# Mutating a nanobody against a Panacea domain protein

A helical isoleucine, offering both a hydrophobic side chain and an accessible backbone, marks this site on the target, an antitoxin SocA-like Panacea domain-containing protein. The binder is a nanobody (VHH).

Target sequence: MAAWSAEIANEFIRRAAAENRALTQMQLQKLVYIAHGWNLAINGEKLTHDDPQAWDYGPVYRDLWEALRAYGRAPVTREIRNGEYLPGVLDDETAGAPARARLGEDEQAIIDRVYQNYGRFHAFKLSALTHEPDTPWTQVYGEGSGRFHEINPEKIRQYFLDLAARQAA

Starting nanobody: DVQLQASGGGSVQAGGSLRLSCVASQNIDDSTTLGWYRQVPGSQRERVALIFYNFILYAGSVEGRFTISRDNAKNSIYLQMNNLKPEDSAVYYCRALGSRPYWGQGTQVTVSS

The predicted pose of the binder on its target:
């Protein structure tokens, strides 16, 4: 049931578009990461096939970044196409179509809840969950020695389990 | 090595109610995702309801009629099933997600028209 990060980003792009809103790449990176973390905690499985990497300003999905880099800091105005991300180059029949995962109800519910709770925040307000002290990003990034290293899903899952416990207290 | 014992199934006429129970052999807490699933012969198991802390999901076909709940002190989860329909007939399984998924044996629910 896992999907590529670009496919999950499209789920958020569509939800924002339905409300006449557009999201920036930085918002999308954090929303996809947060959805992945909650899916690990609640469903016990990865939401994204690709692992986020520890970049200077937080976790980043490299292939998603490549697909969206032309936007810079501008809002993303359309869904990502199959030919625009690795490994999204599948075959000629789907190359120009929007990248769409076949998600079950459980994954869609995670994405819906994440969009409802986090989808209107600027990226900097989401930063506490992604790259503040004592996050999975911090544990991998260190003082720079872990730059571009993948962030282990088990670290991410444990962080969101701990977050759930703190929010319930 | 969590063992789950489901009970409370049976036969009921359409419009009736049943309450399913599932008892875990080990302590469970809110971080243990708990769920009820059902299966009719020839189909895959489908999620009926899921609970994790205050995060609750229902299948669209049962929303408004079924209620999942948990009692951590009794290591138990429940499914209150109201306004039952023949389409609800299935074997119902409880599931607990610890370090890995654990399943109960199942309990048959049969709803006659």
């Amino acid at each position: 049931m896992a999907a590529w990060s670009a496919e999950i980003a499209n789920e958020f792009i569509r939800r924002a578009a339905a409300e006449n809103r557009a999201l920036t790449q930085m918002q999308l990176q954090k929303l996809v990461y947060i959805a992945h973390g909650w899916n690990l905690a609640i469903n016990g499985e990865k939401l994204t096939h690709d692992d986020p990497q520890a970049w200077d300003y937080g976790p980043v999905y490299r292939d998603l970044w490549e697909a969206l880099r032309a936007y810079g800091r501008a809002p993303v105005t359309r869904e990502i196409r199959n030919g625009e991300y690795l490994p999204g180059v599948l075959d000629d029949e789907t190359a120009g179509a929007p990248a769409r995962a076949r998600l079950g109800e459980d994954e869609q519910a995670i994405i819906d809840r994440v969009y409802q709770n986090y989808g209107r925040f600027h990226a900097f307000k989401l930063s506490a969950l992604t790259h503040e002290p004592d996050t999975p990003w911090t544990q991998v990034y260190g003082e720079g020695s872990g730059r571009f290293h993948e962030i282990n899903p088990e670290k991410i899952r444990q962080y969101f389990l701990d977050l759930a416990a703190r929010q319930a207290a | 090595d969590v063992q789950l014992q489901a009970s409370g199934g049976g036969s009921v006429q359409a419009g009736g109610s049943l309450r399913l129970s599932c008892v875990a052999s080990q302590n469970i807490d809110d971080s243990t995702t708990l769920g009820w699933y059902r299966q009719v012969p020839g189909s895959q198991r489908e999620r009926v309801a899921l609970i994790f802390y205050n995060f609750i999901l229902y299948a669209g076909s049962v929303e408004g009629r079924f209620t999942i709940s948990r009692d951590n002190a009794k290591n138990s989860i429940y499914l209150q099933m109201n306004n039952l329909k023949p389409e609800d007939s299935a074997v119902y399984y409880c599931r607990a997600l610890g370090s890995r998924p654990y399943w109960g044996q199942g309990t048959q629910v049969t709803v006659s028209s």

All structures and binding changes here are computed predictions, unconfirmed by measurement. Numbering runs sequentially along each chain and follows no antibody scheme.

At the start, the nanobody's Thr33 in CDR1 hydrogen-bonds to the backbone of that isoleucine, target Ile42. Its CDR2 lays Phe52, Tyr53, Phe55 and Leu57 across the target's helices. Leu97 in CDR3 meets target Asn43, and framework Arg47 forms salt bridges with target Glu105 and Asp106.

Each candidate is built from and compared with the working design, the best so far. Mutated residues always belong to the nanobody, and the residues they touch to the target.

## 1. Asn54Trp, Phe55Tyr, Ser99Asp

Asn54 in CDR2 and Ser99 in CDR3 have no stable partners, while Phe55 rests on Ile42, Ile110 and Arg113. For this variant, the predicted strength of binding grows greatly, and it becomes the working design.

Trp54 lies against Ala164, Gln167 and Ala168, Tyr55 keeps Ile42 and Arg113, and Asp99 finds no lasting contact. Small alanines leave room for a broad indole ring, a plausible source of the gain, though the mutations are not separated.

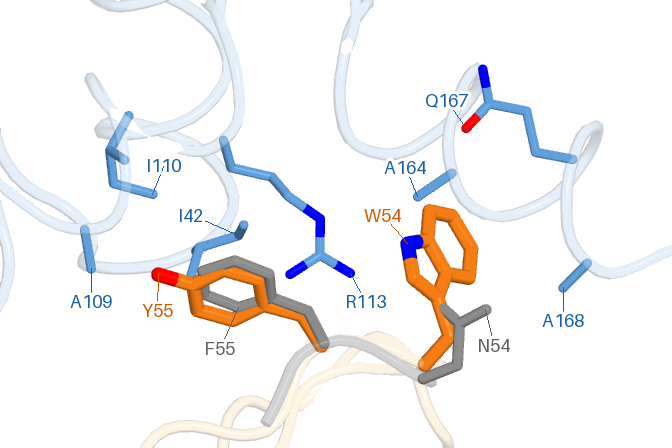
Phe55Tyr and Asn54Trp, with old side chains gray, new ones orange, and target residues including Ile42, Arg113, Ala164 and Ala168 blue. The close-ups each come from a single predicted structure, whose polar contacts are dashed; the discussion ignores those that don't recur across predictions.

## 2. Tyr53Arg, Arg95Tyr, Leu97Ile

Tyr53 covers Ala164, Ala165 and Ala168. In CDR3, Arg95 grazes Asn43 and Leu97 leans on it. The variant is predicted to bind the target far worse and is dropped.

It cannot be placed reliably, so its contacts are unknown. The alanines offer arginine no countercharge, which may contribute.

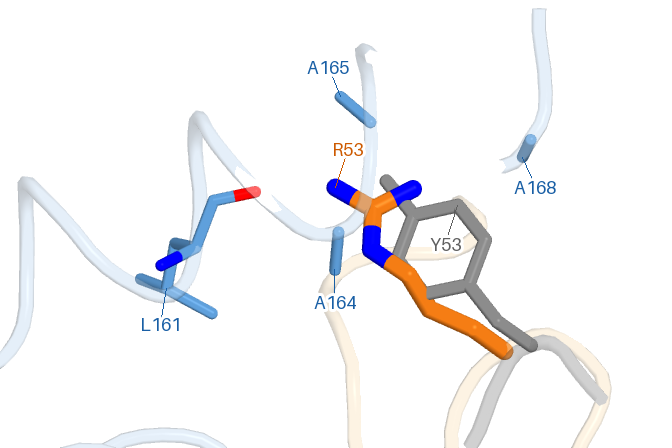
Tyr53Arg overlaid on the earlier pose, beside target Ala164, Ala165 and Ala168.

## 3. Leu50Glu, Tyr55His, Leu57Ala

In CDR2, Leu50 brushes Ile42, Asn43 and Asp106, Tyr55 meets Ile42 and Arg113, and Leu57 sits against Asp106 and Ala109. In predicted binding, this set falls far below the working design, which stays.

No dependable complex emerges. Glu50 would bring negative charge near target Asp106, while the other mutations remove nonpolar surface. Either could hurt.

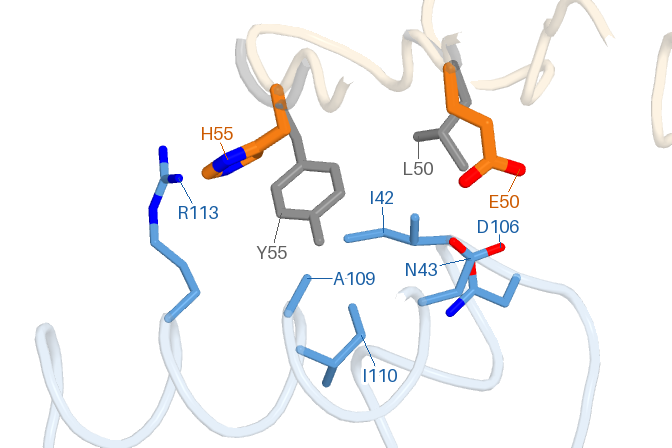
Tyr55His and Leu50Glu overlaid on the earlier pose, near target Ile42, Asp106 and Arg113.

## 4. Tyr55Arg, Ala59Met, Gly98Arg

Tyr55 contacts Ile42 and Arg113, whereas Ala59 in CDR2 only skims Glu105, and Gly98 in CDR3 skims Arg157. Computed affinity following these mutations turns out much lower, and none is kept.

The binding geometry is uncertain. Both new arginines would sit near target arginines, so repulsion is a reasonable guess.

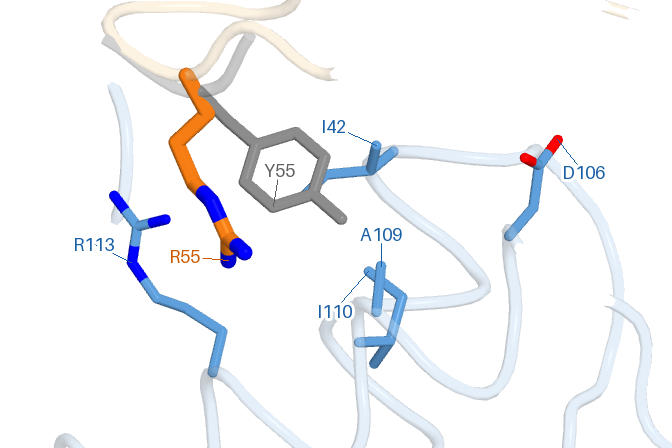
Tyr55Arg overlaid on the earlier pose, with target Ile42, Ile110 and Arg113.

## 5. Leu97Gln

Leu97 rests against Asn43. After Leu97Gln, the binder is expected to hold the target more loosely than the working design does, so leucine stays.

Gln97 still reaches Asn43 and adds Gly44, so touching more residues is no guarantee of improvement. The amide may give up water without gaining a hydrogen bond in return, a cost leucine avoids.

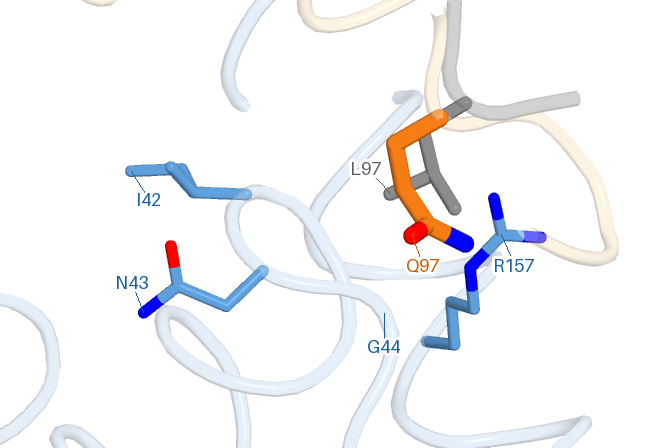
Leu97Gln beside target Ile42, Asn43, Gly44 and Arg157.

## 6. Tyr55Val, Arg95Gln, Gly98Asp

Tyr55 spans Ile42 and Arg113, while Arg95 lightly touches Asn43 and Gly98 just reaches Arg157. For this variant, the modelled strength of binding shrinks sharply, and it is set aside.

There is no trustworthy placement to inspect. Valine may be too short to replace the ring, and losing glycine's flexibility could strain CDR3.

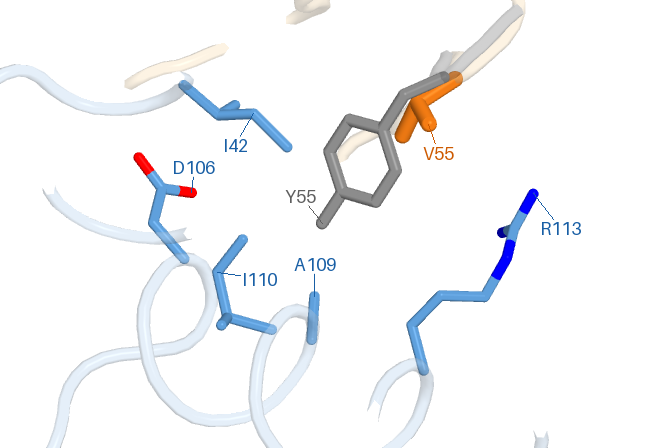
Tyr55Val overlaid on the earlier pose, facing target Ile42, Ile110 and Arg113.

## 7. Phe52Ser, Tyr53Arg, Leu57Lys

Phe52 nestles among Ile42, Leu161 and Ala164, Tyr53 covers the alanine patch, and Leu57 meets Asp106 and Ala109. The variant binds far worse in the prediction and is discarded.

Its position on the target is unresolved. Polar and charged replacements probably strip away much of CDR2's hydrophobic face.

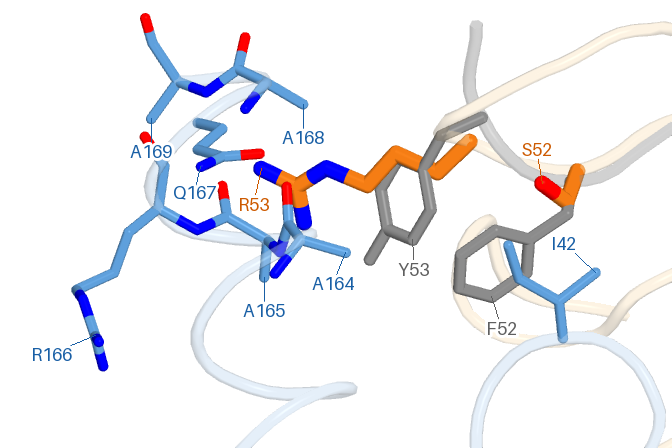
Tyr53Arg and Phe52Ser overlaid on the earlier pose, near target Ile42, Ala164 and Ala168.

## 8. Phe52Met, Leu57Val, Leu97Ile

Phe52 touches Ile42, Leu161 and Ala164, Leu57 touches Asp106 and Ala109, and Leu97 touches Asn43. This set underperforms the working design in predicted binding and is not kept.

Met52 retains only Ala164, Val57 merely grazes Ala109 and Arg113, and Ile97 keeps Asn43. Nanobody Arg47 trades its Glu105 salt bridge for a hydrogen bond to that residue's backbone. Nanobody Tyr37 gains a hydrogen bond to Asp106, but nanobody Glu46 approaches the like-charged Glu105. Hydrophobicity alone seems insufficient when the shapes change.

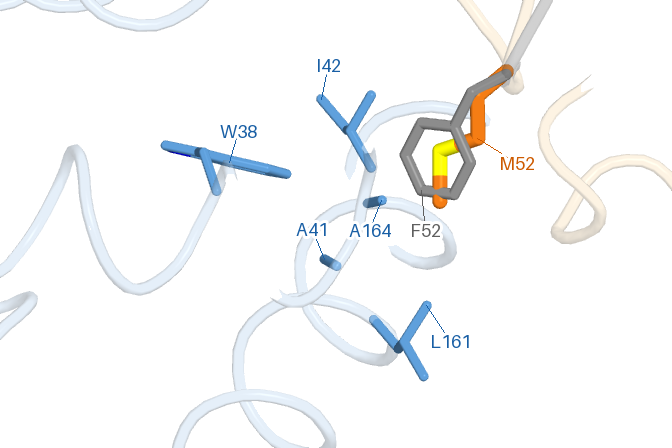
Phe52Met among target Trp38, Ile42, Leu161 and Ala164.

## 9. Asp29Pro

Asp29 in CDR1 has no persistent contact with the target. Predicted affinity following Asp29Pro turns out higher, and the mutation joins the working design.

Pro29 has no steady partner either, so contacts do not explain the gain. Proline may stiffen the loop in a useful shape.

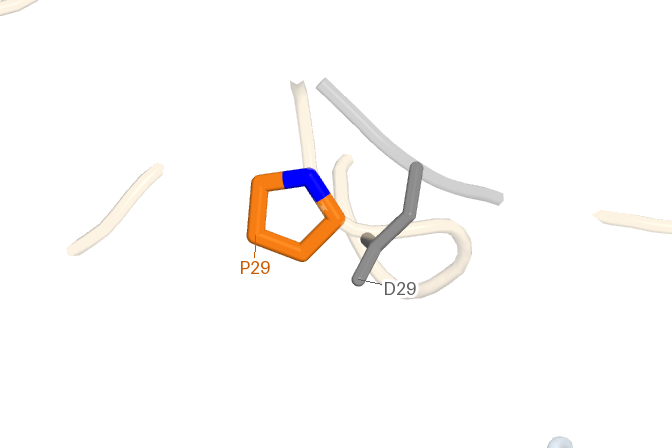
Asp29Pro, with no target residue close enough to draw.

## 10. Ser31Tyr, Leu97Ile, Gly98Trp

Ser31 in CDR1 brushes Leu161, Leu97 meets Asn43, and the Gly98 backbone now hydrogen-bonds to Arg157. After these mutations, the binder is predicted to hold on about as tightly as the working design, which stays unchanged.

Tyr31 settles against Leu161, Ile97 and Trp98 preserve the old contacts, and nanobody Thr33 adds packing against Ile42. The added contact either contributes little or is offset by other costs.

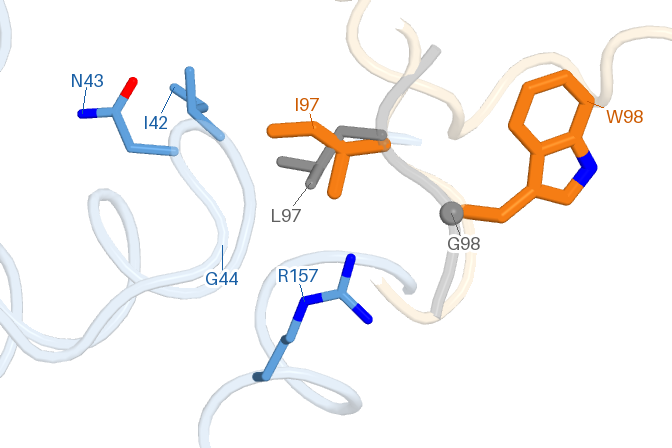
Leu97Ile and Gly98Trp near target Asn43, Gly44 and Arg157.

## 11. Tyr53Arg, Tyr55Trp, Leu57Phe

Tyr53 lies over the alanines, Tyr55 over Ile42 and Arg113, and Leu57 over Asp106 and Ala109. For this variant, computed binding strength shrinks greatly, and it is dropped.

The new contacts cannot be read with confidence. Larger residues at 55 and 57 may crowd the helix, and arginine again seems ill matched to the alanines.

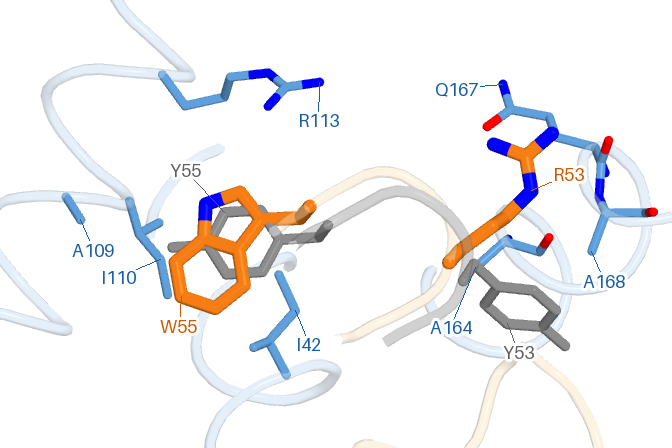
Tyr55Trp and Tyr53Arg with target Ile42, Arg113, Ala164 and Ala168.

## 12. Phe52Val, Tyr55Thr, Ala59Val

Phe52 and Tyr55 both press on Ile42, while Ala59 just reaches Glu105. The variant is expected to bind far worse and goes no further.

No reliable arrangement is found. Short, branched side chains in place of both rings probably leave target Ile42 poorly covered.

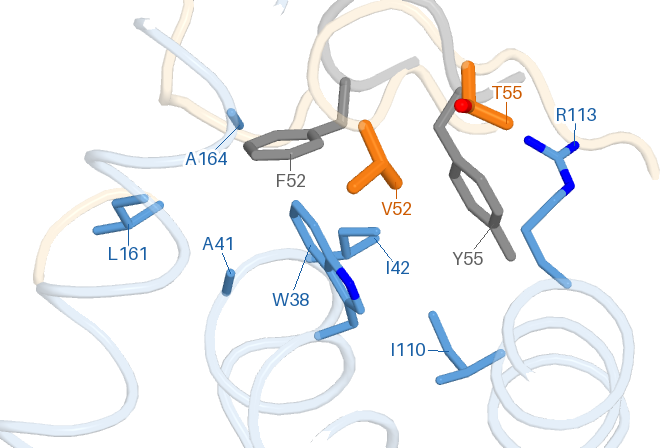
Phe52Val and Tyr55Thr overlaid on the earlier pose, around target Ile42, Arg113 and Leu161.

## 13. Trp54Asp, Tyr55Phe, Asp99Ser

Trp54 covers Ala164, Gln167 and Ala168, Tyr55 meets Ile42 and Arg113, and Asp99 has no regular partner. This set trails the working design widely in predicted binding and is rejected.

Its placement is uncertain. Positions 55 and 99 return to residues that fit the starting complex, so suspicion falls on putting a small, charged aspartate against the alanines, though that change is not tested alone.

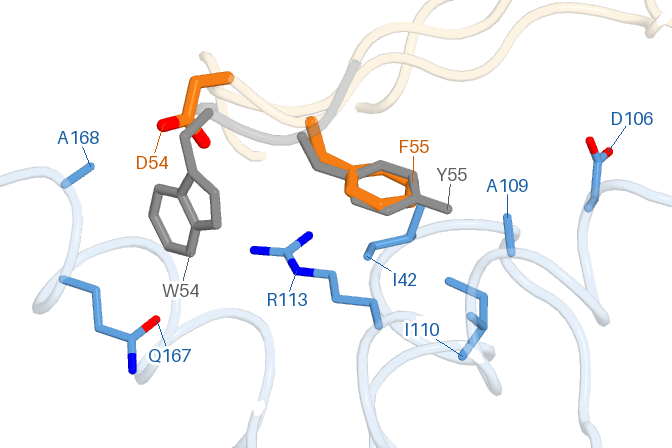
Tyr55Phe and Trp54Asp with target Ile42, Arg113, Gln167 and Ala168.

## 14. Phe52Val

Phe52 bridges Ile42, Leu161 and Ala164. Modelled affinity following Phe52Val turns out far lower, so phenylalanine stays.

This mutation alone leaves no convincing complex and could account for candidate 12. Valine probably cannot reach across both helices, a reading consistent with the contacts methionine loses in candidate 8.

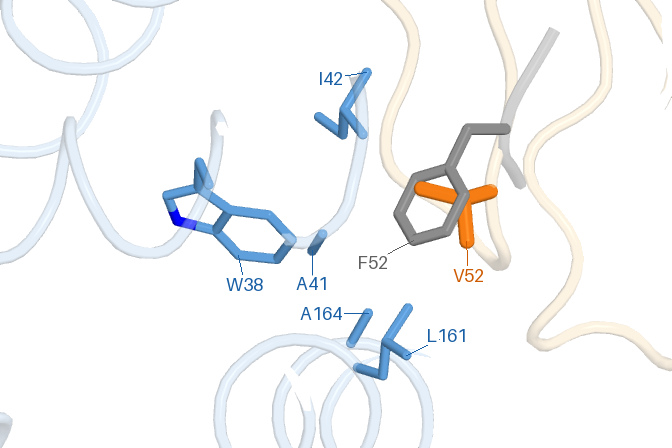
Phe52Val among target Trp38, Ile42, Leu161 and Ala164.

## 15. Thr33Met, Tyr53Arg, Tyr55Arg

Thr33 hydrogen-bonds to the Ile42 backbone, Tyr53 covers the alanines, and Tyr55 contacts Ile42 and Arg113. After these mutations, the predicted hold is far looser than that of the working design, which is retained.

The model settles on no clear orientation. Methionine lacks threonine's hydroxyl, and two rings give way to positive charges, so several causes are plausible.

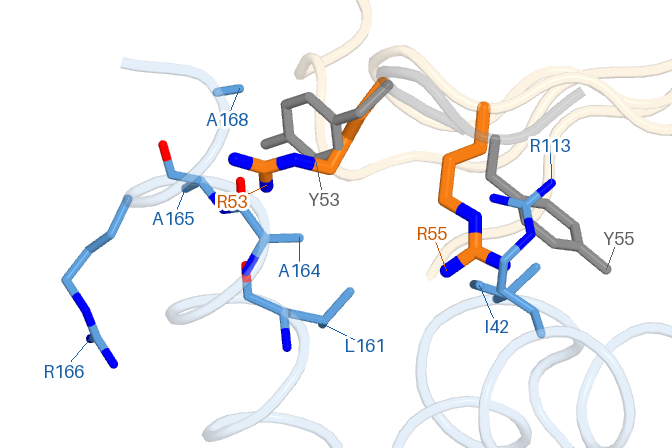
Tyr55Arg and Tyr53Arg overlaid on the earlier pose, near target Ile42, Arg113 and Ala164.

## 16. Phe52Pro, Tyr55His, Leu97Ile

Phe52 and Tyr55 flank Ile42, and Leu97 touches neighbouring Asn43. For this variant, the expected strength of binding shrinks steeply, and it is discarded.

Its contacts remain undetermined. Given candidate 14, losing the Phe52 ring may be enough, and proline could also distort CDR2.

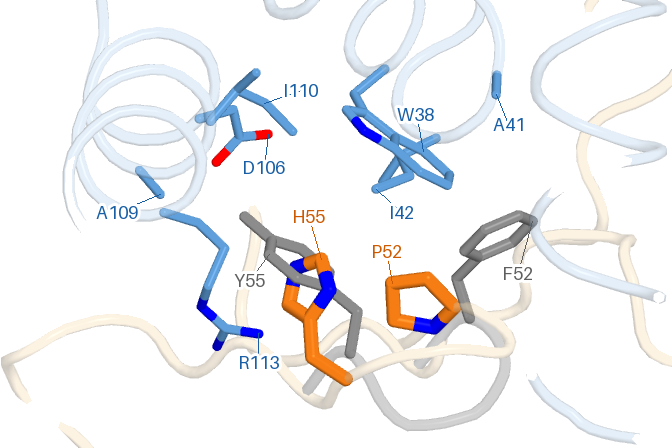
Tyr55His and Phe52Pro overlaid on the earlier pose, with target Trp38, Ile42 and Arg113.

## 17. Thr32Ser, Arg100Asp, Pro101Val

Thr32 in CDR1 and Arg100 and Pro101 in CDR3 make no sustained target contact. The variant is predicted to bind better and becomes the working design.

The new residues also lack steady partners, but nanobody Asp99 now forms a salt bridge with target Arg157. Removing a neighbouring positive charge or reshaping the loop may allow this pairing, though no single mutation can be credited.

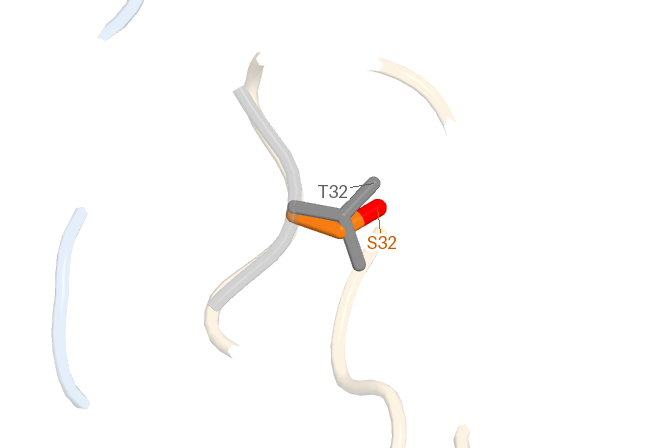
Thr32Ser, with no target residue close enough to draw.

## The resulting design

Candidate 17 is the best overall, with predicted binding far above the start and a confidently modelled interface. It carries Asp29Pro, Thr32Ser, Asn54Trp, Phe55Tyr, Ser99Asp, Arg100Asp and Pro101Val.

Final nanobody: DVQLQASGGGSVQAGGSLRLSCVASQNIPDSSTLGWYRQVPGSQRERVALIFYWYILYAGSVEGRFTISRDNAKNSIYLQMNNLKPEDSAVYYCRALGDDVYWGQGTQVTVSS

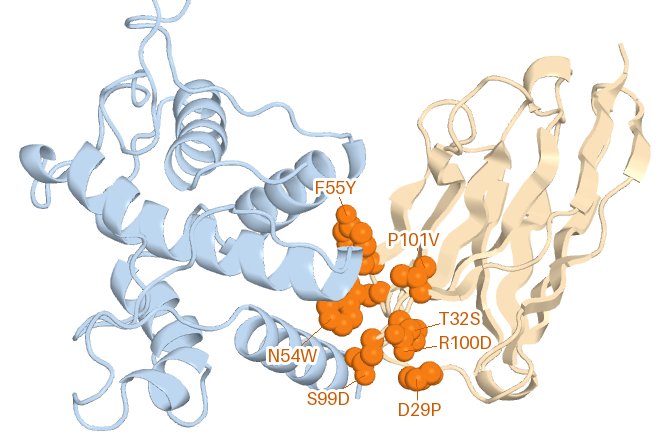
The final complex, with the target pale blue, the binder pale orange, and side chains that differ from the start as orange spheres.

## What this target wants

The predictions favor an aromatic CDR2 spread over target Ile42 and the alanine-rich helix. The clearest case is the binder's Phe52, whose ring spans Ile42, Leu161 and Ala164. Combined mutations also support Tyr53 and Trp54 over the alanines, tyrosine or phenylalanine at 55 against Ile42 and Arg113, and Leu57 against Ala109.

Around this core, the favored binder keeps the Thr33 hydrogen bond to the Ile42 backbone and prefers leucine to glutamine at 97. It pairs opposite charges, Arg47 with target Glu105 and Asp106, and Asp99 with target Arg157, which also bonds to the Gly98 backbone. Loop residues outside the contact surface, such as Pro29, can help too.

The predictions disfavor shrinking residue 52, along with combinations that replace the CDR2 rings with small or charged side chains or bring like charges together.